# A nanobody against the helix and loop surface of RuvC

The surface covered by this nanobody lay on the crossover junction endodeoxyribonuclease RuvC of *Azorhizobium caulinodans*. It combined a helical patch of alanines, bordered by charged side chains, with neighbouring loops and a strand near the amino terminus. All structures and binding outcomes described here were computed, not measured.

Target sequence: MTNGMIRIIGLDPGLRRTGWGVIEAQGTRLTYVACGTILPPENAPMAERLAELHRGLAEVLARHAPDEAAVEETFVNMNPSSTLKLGQARGVVMLAPAQAGLSVAEYAPLLVKKTVVGAGRAEKAQIRMMIGVLLPKATPQTEDAADALAVAVTHAHHRGPAALRRAAL

Starting nanobody: EVQLLESGGGEVQPGGSLRLSCAASGFIFSRVYMSWYRQAPGKQREWVSTIDFNGDTFYAESVKGRFTISRDNAKNTLYLQMSSLRAEDTAVYYCATRPRREHLRGGPPGDYWGQGTLVTVKP

Predicted starting complex, target first:
């Protein structure tokens, strides 16, 4: 087997829909492993929705056993209520891989777009198209899954020995 | 140096029960996810169940309610209790794990598989 092959999970937080995508990286070579979306029940109390999000993530982590995790950063450009709810979901999305013992890296949406599309301004259709180019076997069924794969790809390009050592501390 | 050895396969009538075991060595058993997969003739290998290092369990929808995964960390053994068996459960069942470097006694990190044990549910 190969030194330097790692399995990365990318995560696109959302209370209604959380995307996840798993890839393997070996040098510059990227291989699609799996992707999907977690859909907590919309008609349940917040605590139950967060618990189901966590359980869904725990299952994905158990099935795919990634080595490193990457999560998209959230920036406040939304109204206060939706920002708070996204923050609650994001907390669970960060917690689950940390509990599994993974380093968890965060990437700004601008960097994700720049890495995948080559431009900081990109629409979701462009991201989805570029995921198909970069990961030919990927078949994301939702934009959330495609966005999560984009986060994983971003991590693969920006991870380095210093970042890996800091995360292990 | 990771070794996974499945046992307990055999022939069983529909509706019957069977218990599979997987003896594990070469890594810190209590610190890793342990999984069962199966492969029916002519089909792709499919995930059946996983138990994490905290004892939380996860199941494929097709076996939920009928199969129970468990582990005995003192004996380094993984189990799969199968009940209400059906013809479609006929497959070679594999024990699998993906230990990280810090949990290995030697060898590279990555996916490890046993040789498999055959379960046949007779018509």

Numbering is sequential along each chain and follows no antibody scheme. In the starting model, binder Tyr33 in CDR1 and Thr50, Phe53 and Phe58 in CDR2 covered the patch formed by target Ala58, Ala62, Ala65 and Ala100. In CDR3, Arg98 and Asp111 formed salt bridges with target Asp67 and Arg7, respectively. Each mutant carried replacements in the binder and was compared with its parent, the best design up to that point.

## 1. Mutant D56N/F58Y/R105P

Binder Phe58 rested against target Arg55, Ala58, Glu59 and Ala62, while Asp56 in CDR2 and Arg105 in CDR3 had no lasting contacts. The mutant scored slightly below the parent. Tyr58 kept the same neighbours, and binder Tyr37 and Arg100 gained hydrogen bonds to the target backbone, so the contacts did not explain the decline.

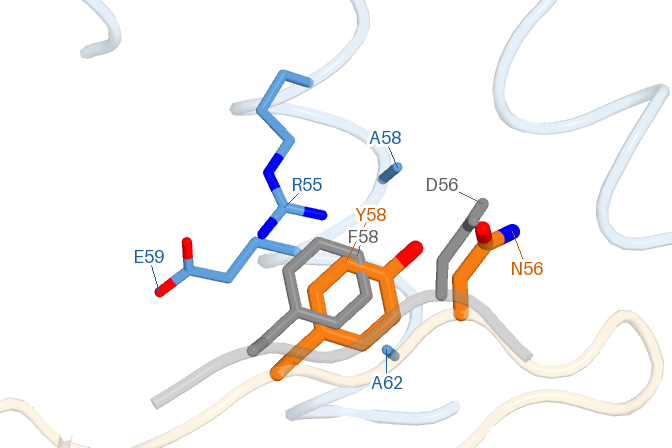
F58Y and D56N with target Arg55, Ala58, Glu59 and Ala62; old side chains are gray, new ones orange and target residues blue. The close-ups each come from a single predicted structure, whose polar contacts are dashed; the discussion ignores those that don't recur across predictions.

## 2. Mutant Y33M/F53L/F58I

Aliphatic side chains replaced the binder's aromatic cover. Tyr33 had touched target Leu61, Ala62 and Ala65, Phe53 target Ala100, and Phe58 the helix around target Ala58. The mutant ranked far worse and could not be placed reliably. Broad rings may cover small alanines better, although no single replacement could be blamed.

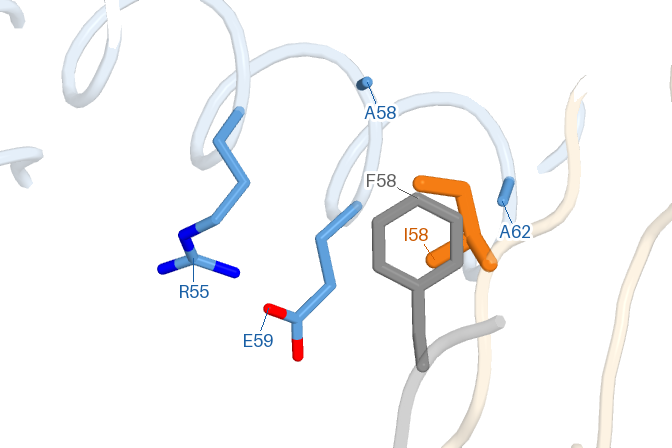
F58I with target Arg55, Ala58, Glu59 and Ala62.

## 3. Mutant F58Y/H103Q

Binder Phe58 lay along the target helix, whereas His103 in CDR3 had no regular partner. The pair was predicted to be harmless but brought no gain. Tyr58 retained target Ala58, Glu59 and Ala62 and lost Arg55, suggesting that the added hydroxyl left most of the ring's packing intact.

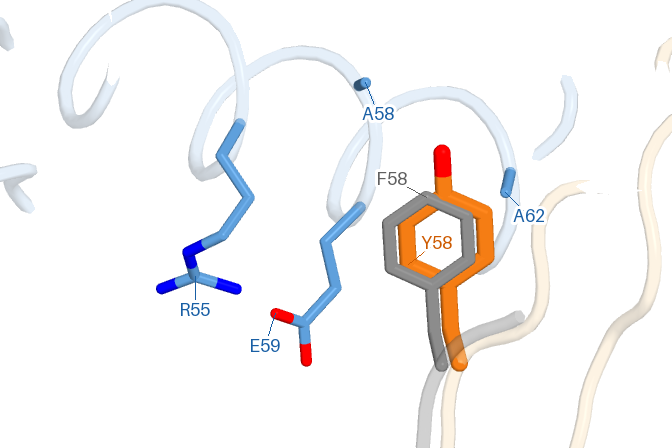
F58Y with target Arg55, Ala58, Glu59 and Ala62.

## 4. Mutant R31S/N54G

Neither Arg31 in CDR1 nor Asn54 in CDR2 engaged the target consistently. The mutant scored level with the parent. The smaller residues were also unengaged, while elsewhere framework Trp47 reached target Glu59 and binder Phe58 left target Arg55.

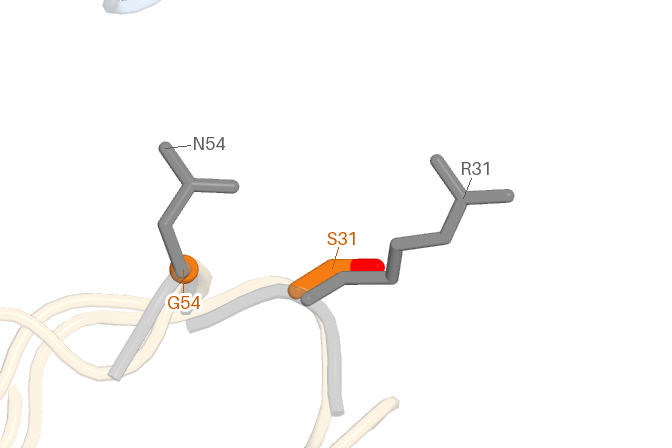
R31S and N54G, with no target residue near enough to draw.

## 5. Mutant N54G/H103Q

Binder Asn54 and His103 both lacked stable contacts. Their joint replacement was probably disfavored by the calculation. Neither new residue engaged RuvC, and new hydrogen bonds from binder Arg100 and Arg101 offered no explanation for a decline.

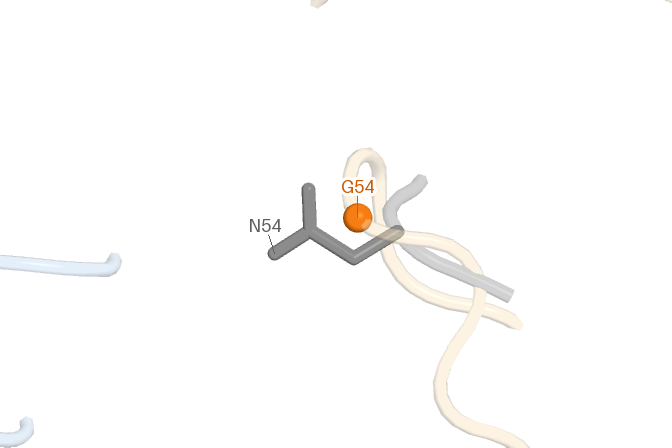
N54G, with no target residue within drawing range.

## 6. Mutant D56N/F58Y

Binder Asp56, which had no steady partner, lost its charge, and the helix-facing Phe58 gained a hydroxyl. The mutant ranked better and became the parent. Tyr58 covered target Ala58, Glu59 and Ala62, and binder Thr50 gained a hydrogen bond to the backbone of target Ala62. Mutant 1 differed only by R105P, so that proline was unfavorable in this setting, perhaps because it restricted CDR3.

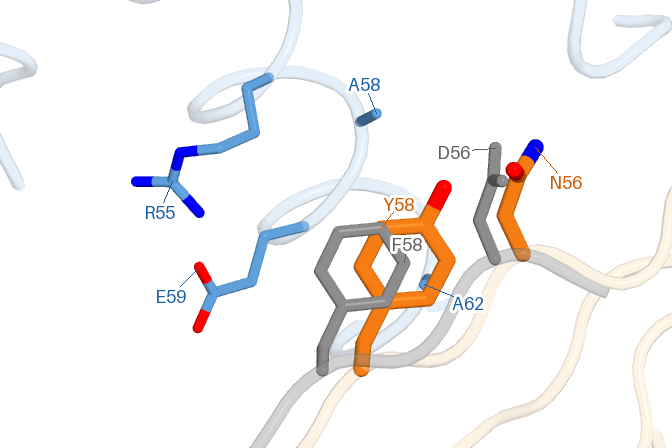
F58Y and D56N beside target Arg55, Ala58, Glu59 and Ala62.

## 7. Mutant Y33L/D52T/G106S

In this parent, binder Tyr33 touched target Ala62, while Asp52 in CDR2 and Gly106 in CDR3 made no persistent contact. The replacements were predicted to be neutral and were not kept. Leu33 met target Ala65 instead, and binder Phe53 regained target Ala100, possibly offsetting the loss of the ring.

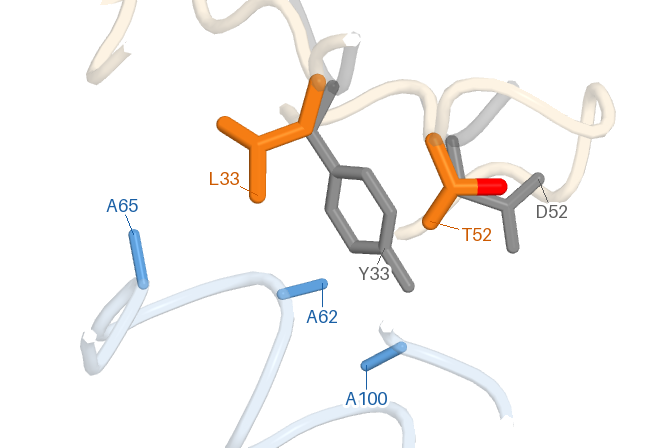
Y33L and D52T with target Ala62, Ala65 and Ala100.

## 8. Mutant N54G/Y58F/P99L

Binder Tyr58, lying over target Ala58, Glu59 and Ala62, reverted to phenylalanine. Binder Asn54 and CDR3 Pro99 had no regular partners. The mutant scored slightly above the parent and succeeded it. Phe58 kept the same contacts, and binder Tyr33 and Phe53 both reached target Ala100. Gly54 and Leu99 stayed unengaged but may have adjusted the loops around those rings.

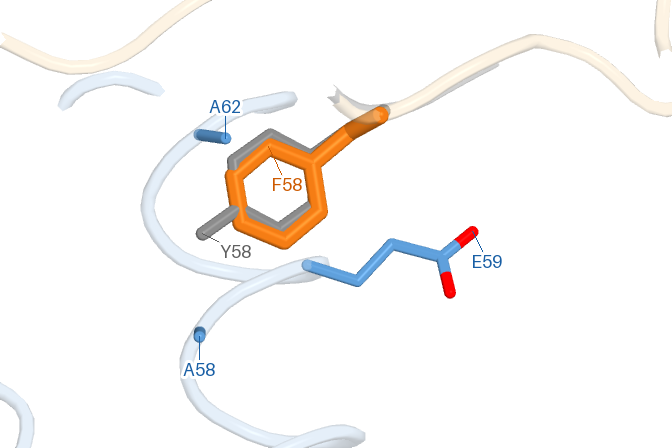
Y58F with target Ala58, Glu59 and Ala62.

## 9. Mutant R31S/D52T/L99P

Binder Arg31, Asp52 and Leu99 all lacked lasting contacts. The mutant ranked about the same, and the parent was retained. The new residues were equally detached. Framework Tyr37 gained a hydrogen bond to the backbone of target Arg63, while binder Lys64 approached the like-charged target Arg55, effects that may have cancelled.

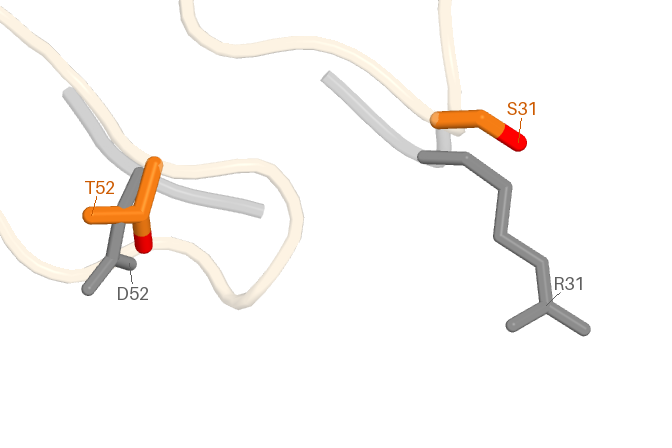
R31S and D52T, with no target residue close enough to show.

## 10. Mutant R31S/D52T/N56D

These replacements removed a positive charge from CDR1 and moved a negative one within CDR2, all at positions without steady contacts. They were predicted to be helpful and were carried forward. No contact change accounted for the gain. Comparison with mutant 9 pointed to Asp56, the retained Leu99, or both.

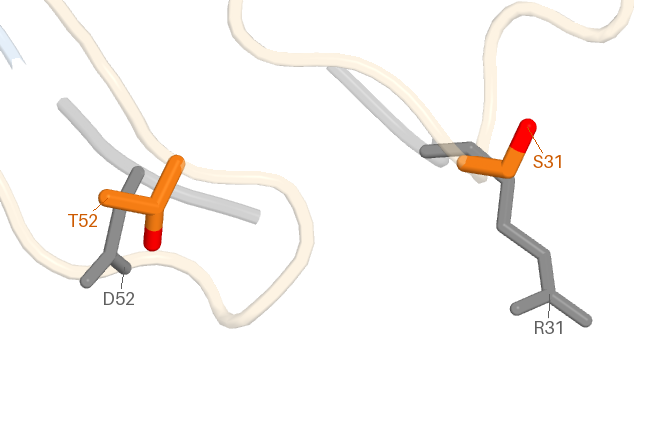
R31S and D52T, with no target residue close enough to show.

## 11. Mutant F53Y/R98H

Binder Phe53 touched target Ala100. Binder Arg98 lay against target Arg7, Ala65 and Asp67, forming a salt bridge with the last and a hydrogen bond to the backbone of target Met5. The pair was expected to hurt. His98 formed hydrogen bonds to target Arg7, Asp67 and the Ala65 backbone, but the salt bridge disappeared. Tyr53 traded its packing for a hydrogen bond to the backbone of target Gln99. The new bonds apparently did not repay the lost ion pair and nonpolar cover.

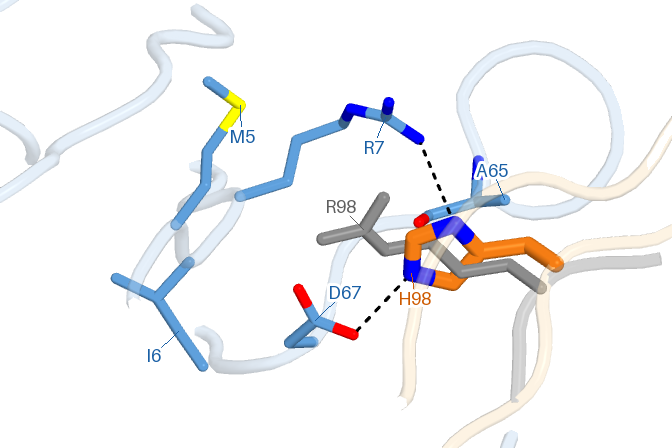
R98H with target Met5, Ile6, Arg7, Ala65 and Asp67.

## 12. Mutant Y33L/F58Y/G106S

Binder Tyr33 spanned target Ala62 and Ala100, binder Phe58 faced the helix, and Gly106 was free. The mutant scored below the parent. Tyr58 preserved its packing, but Leu33 touched only target Ala65, and binder Arg100 lost target Asp67 and Gly101. Leucine may have been too short to span the alanines, a role Tyr33 had not held in the parent of mutant 7.

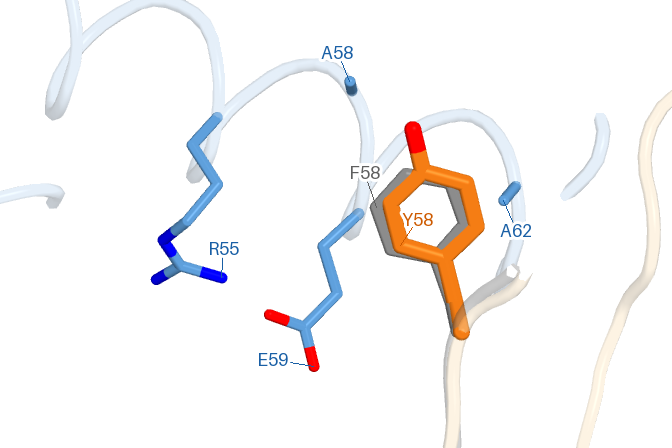
F58Y beside target Arg55, Ala58, Glu59 and Ala62.

## 13. Mutant R100F/P109Q

In CDR3, Arg100 leaned on target Asp67 and hydrogen-bonded to the backbone of target Gly101, while Pro109 grazed target Asn3 and Gly4. The mutant was strongly disfavored by the calculation, and no dependable arrangement emerged. A phenyl ring cannot donate hydrogen bonds as arginine does, which offered one explanation, but removing proline may also have loosened the loop.

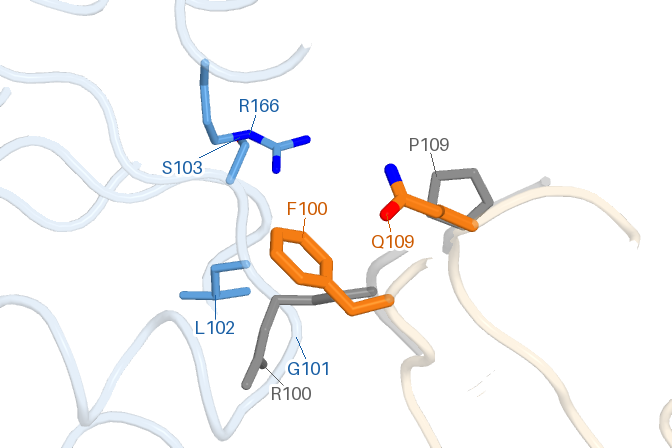
R100F and P109Q with target Gly101, Leu102, Ser103 and Arg166, the parent superimposed on the mutant's pose.

## 14. Mutant F58Y/H103Q/G106S

Binder Phe58 covered target Ala58, Glu59 and Ala62, whereas the CDR3 positions had no stable partners. The mutant ranked slightly worse. Tyr58 kept those contacts, but binder Pro108 and Pro109 engaged target Thr2 as binder Arg100 released target Asp67 and Gly101. This may have been a mildly unfavorable exchange for CDR3.

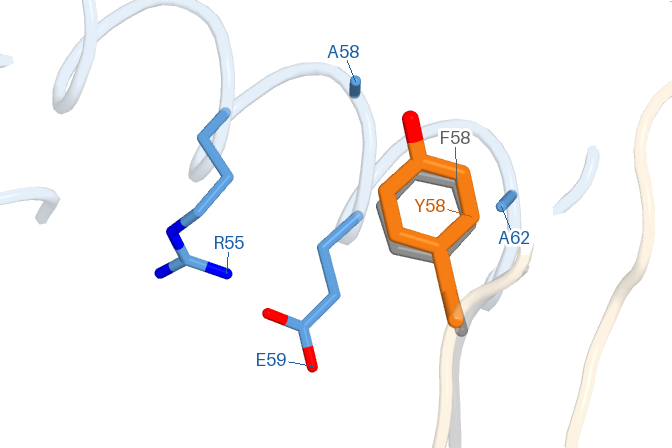
F58Y with target Arg55, Ala58, Glu59 and Ala62.

## 15. Mutant R98E/P108L

Binder Arg98 supplied the salt bridge to target Asp67, and Pro108 in CDR3 rested on target Asn3. The mutant scored far below the parent, and its position on RuvC was uncertain. Repulsion between Glu98 and target Asp67 was a plausible cause, although the effect of P108L was not separated.

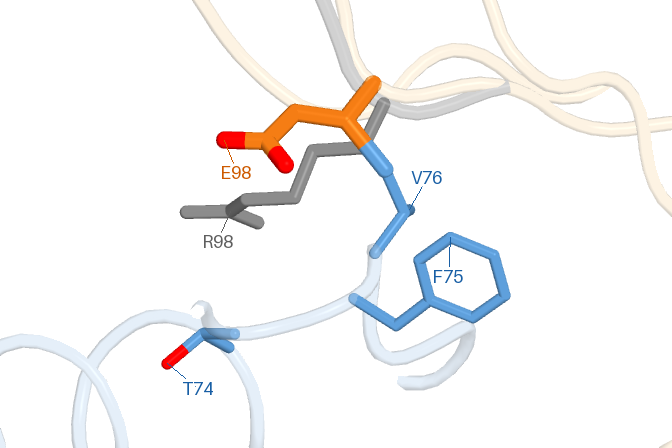
R98E with target Thr74, Phe75 and Val76, the parent superimposed on the mutant's pose.

## 16. Mutant Y33L/F58Y/R105L

Binder Tyr33 and Phe58 shared the alanine patch, while Arg105 had no consistent contact. The combination was predicted to be harmful. Tyr58 held its place, but Leu33 again met target Ala65 and binder Phe53 lost target Ala100. Uncovering that alanine probably contributed, as may the loss of binder Arg100's hydrogen bond to target Gly101.

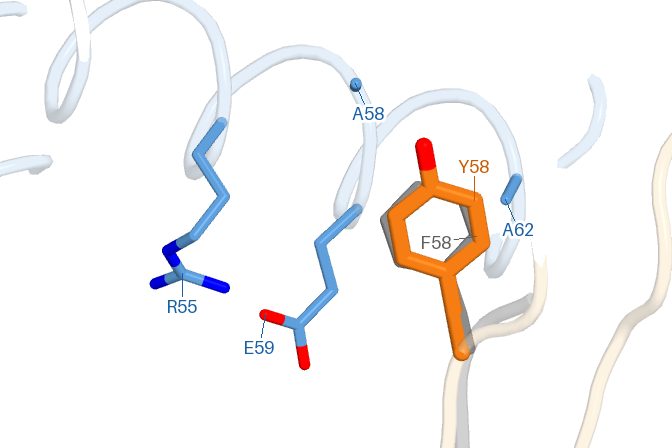
F58Y against target Arg55, Ala58, Glu59 and Ala62.

## 17. Mutant F53V/G110Y

Binder Phe53 covered target Ala100, and Gly110 in CDR3 brushed target Asn3. The mutant scored about level with the parent and was not adopted. The nanobody shifted, leaving Val53 without a steady contact and placing Tyr110 against target Thr2. Binder Arg100 and Arg101 hydrogen-bonded to the backbones of target Pro66 and Arg165, respectively. These contacts may have compensated for the missing ring.

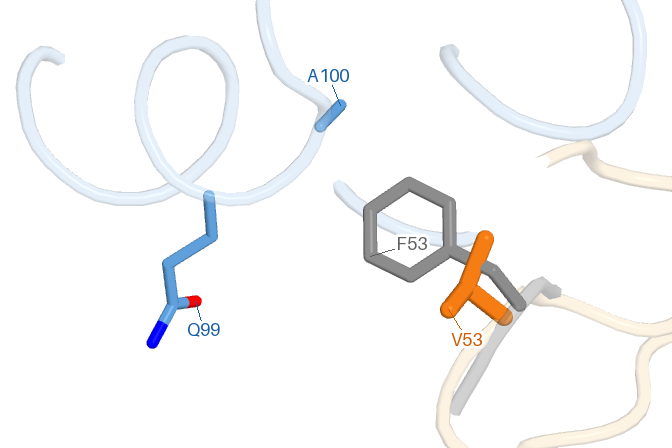
F53V with target Gln99 and Ala100.

## 18. Mutant D56N/F58Y/H103Q

Of the binder residues replaced, only Phe58 had regular partners, target Ala58, Glu59 and Ala62. The mutant ranked worse. Tyr58 retained them, and binder Arg98 lost its packing against target Asp67, a small change that hardly explained the result. D56N/F58Y had been favored in mutant 6, so either the altered background or H103Q mattered.

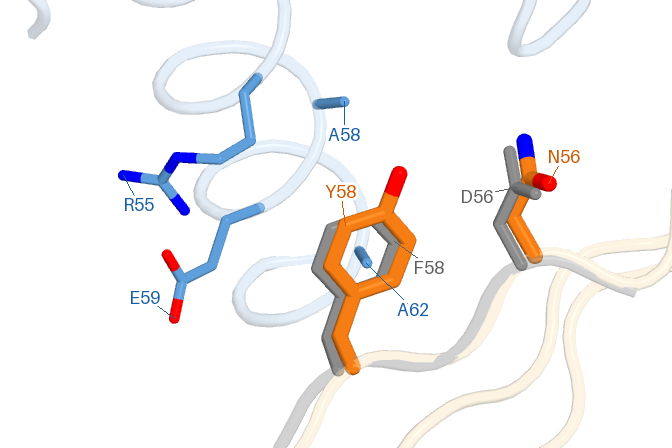
F58Y and D56N with target Arg55, Ala58, Glu59 and Ala62.

## 19. Mutant Y33L/D56N/F58Y

Binder Tyr33, which bridged target Ala62 and Ala100, was replaced along with the unengaged Asp56 and the helix-facing Phe58. The combination was expected to hurt greatly. Leu33 touched only target Ala65, and binder Thr50 lost its hydrogen bond to target Ala62, although binder Phe53 gained target Gln99 and Gly101. The steeper fall than in mutant 18 suggested that this parent depended on Tyr33.

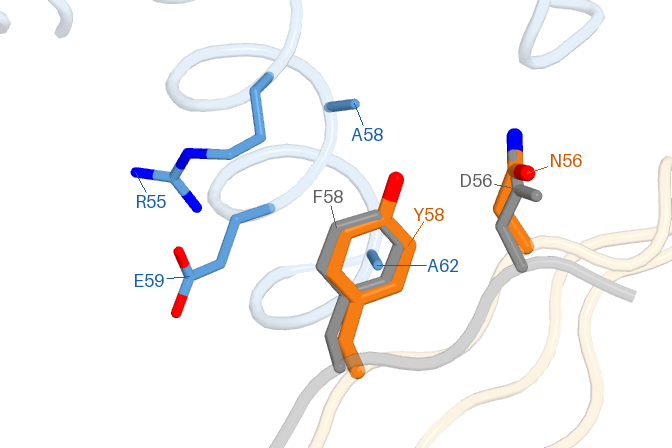
F58Y and D56N beside target Arg55, Ala58, Glu59 and Ala62.

## What this surface asked of a binder

Mutant 10 was the best design overall: EVQLLESGGGEVQPGGSLRLSCAASGFIFSSVYMSWYRQAPGKQREWVSTITFGGDTFYAESVKGRFTISRDNAKNTLYLQMSSLRAEDTAVYYCATRLRREHLRGGPPGDYWGQGTLVTVKP

It carried R31S/D52T/N54G/P99L relative to the start, ranked far better, and had a confidently predicted interface. None of these residues made a steady target contact, so their benefit was presumably indirect, through loop shape or charge distribution.

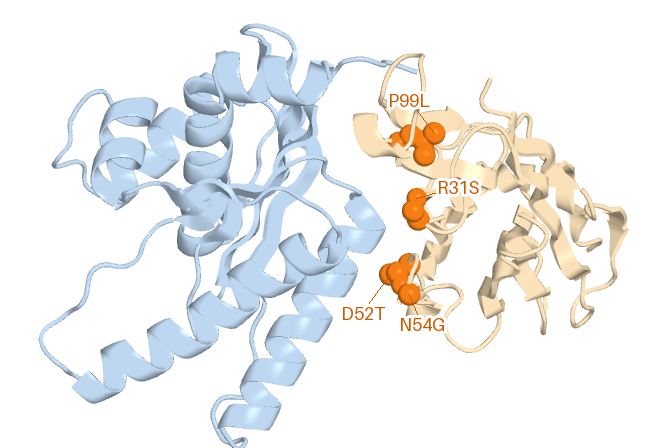
The final complex, with the target pale blue, the binder pale orange and side chains that differ from the start as orange spheres.

The predictions favored aromatic cover for the alanine patch, with binder Tyr33 across target Ala62 and Ala100, and binder Phe58 along target Ala58, Glu59 and Ala62. Binder Trp47 lay against target Arg63, and the small, polar Thr50 hydrogen-bonded to the backbone of target Ala62. Binder Phe53 also covered target Ala100, but was dispensable alongside G110Y. Tyrosine at binder position 58 was acceptable early, yet every mutant of the final design containing it ranked lower, always with other replacements present.

Beside the patch, the predictions favored complementary charges in CDR3: Arg98 for target Asp67, Asp111 for target Arg7, and Arg100 for the backbone of target Gly101. Binder Pro108 and Trp113 added packing at the target's amino terminus. The combinations to avoid, by these calculations, were those that stripped the aromatic rings together, put leucine at position 33 once tyrosine bridged the alanines, or removed Arg98 or Arg100.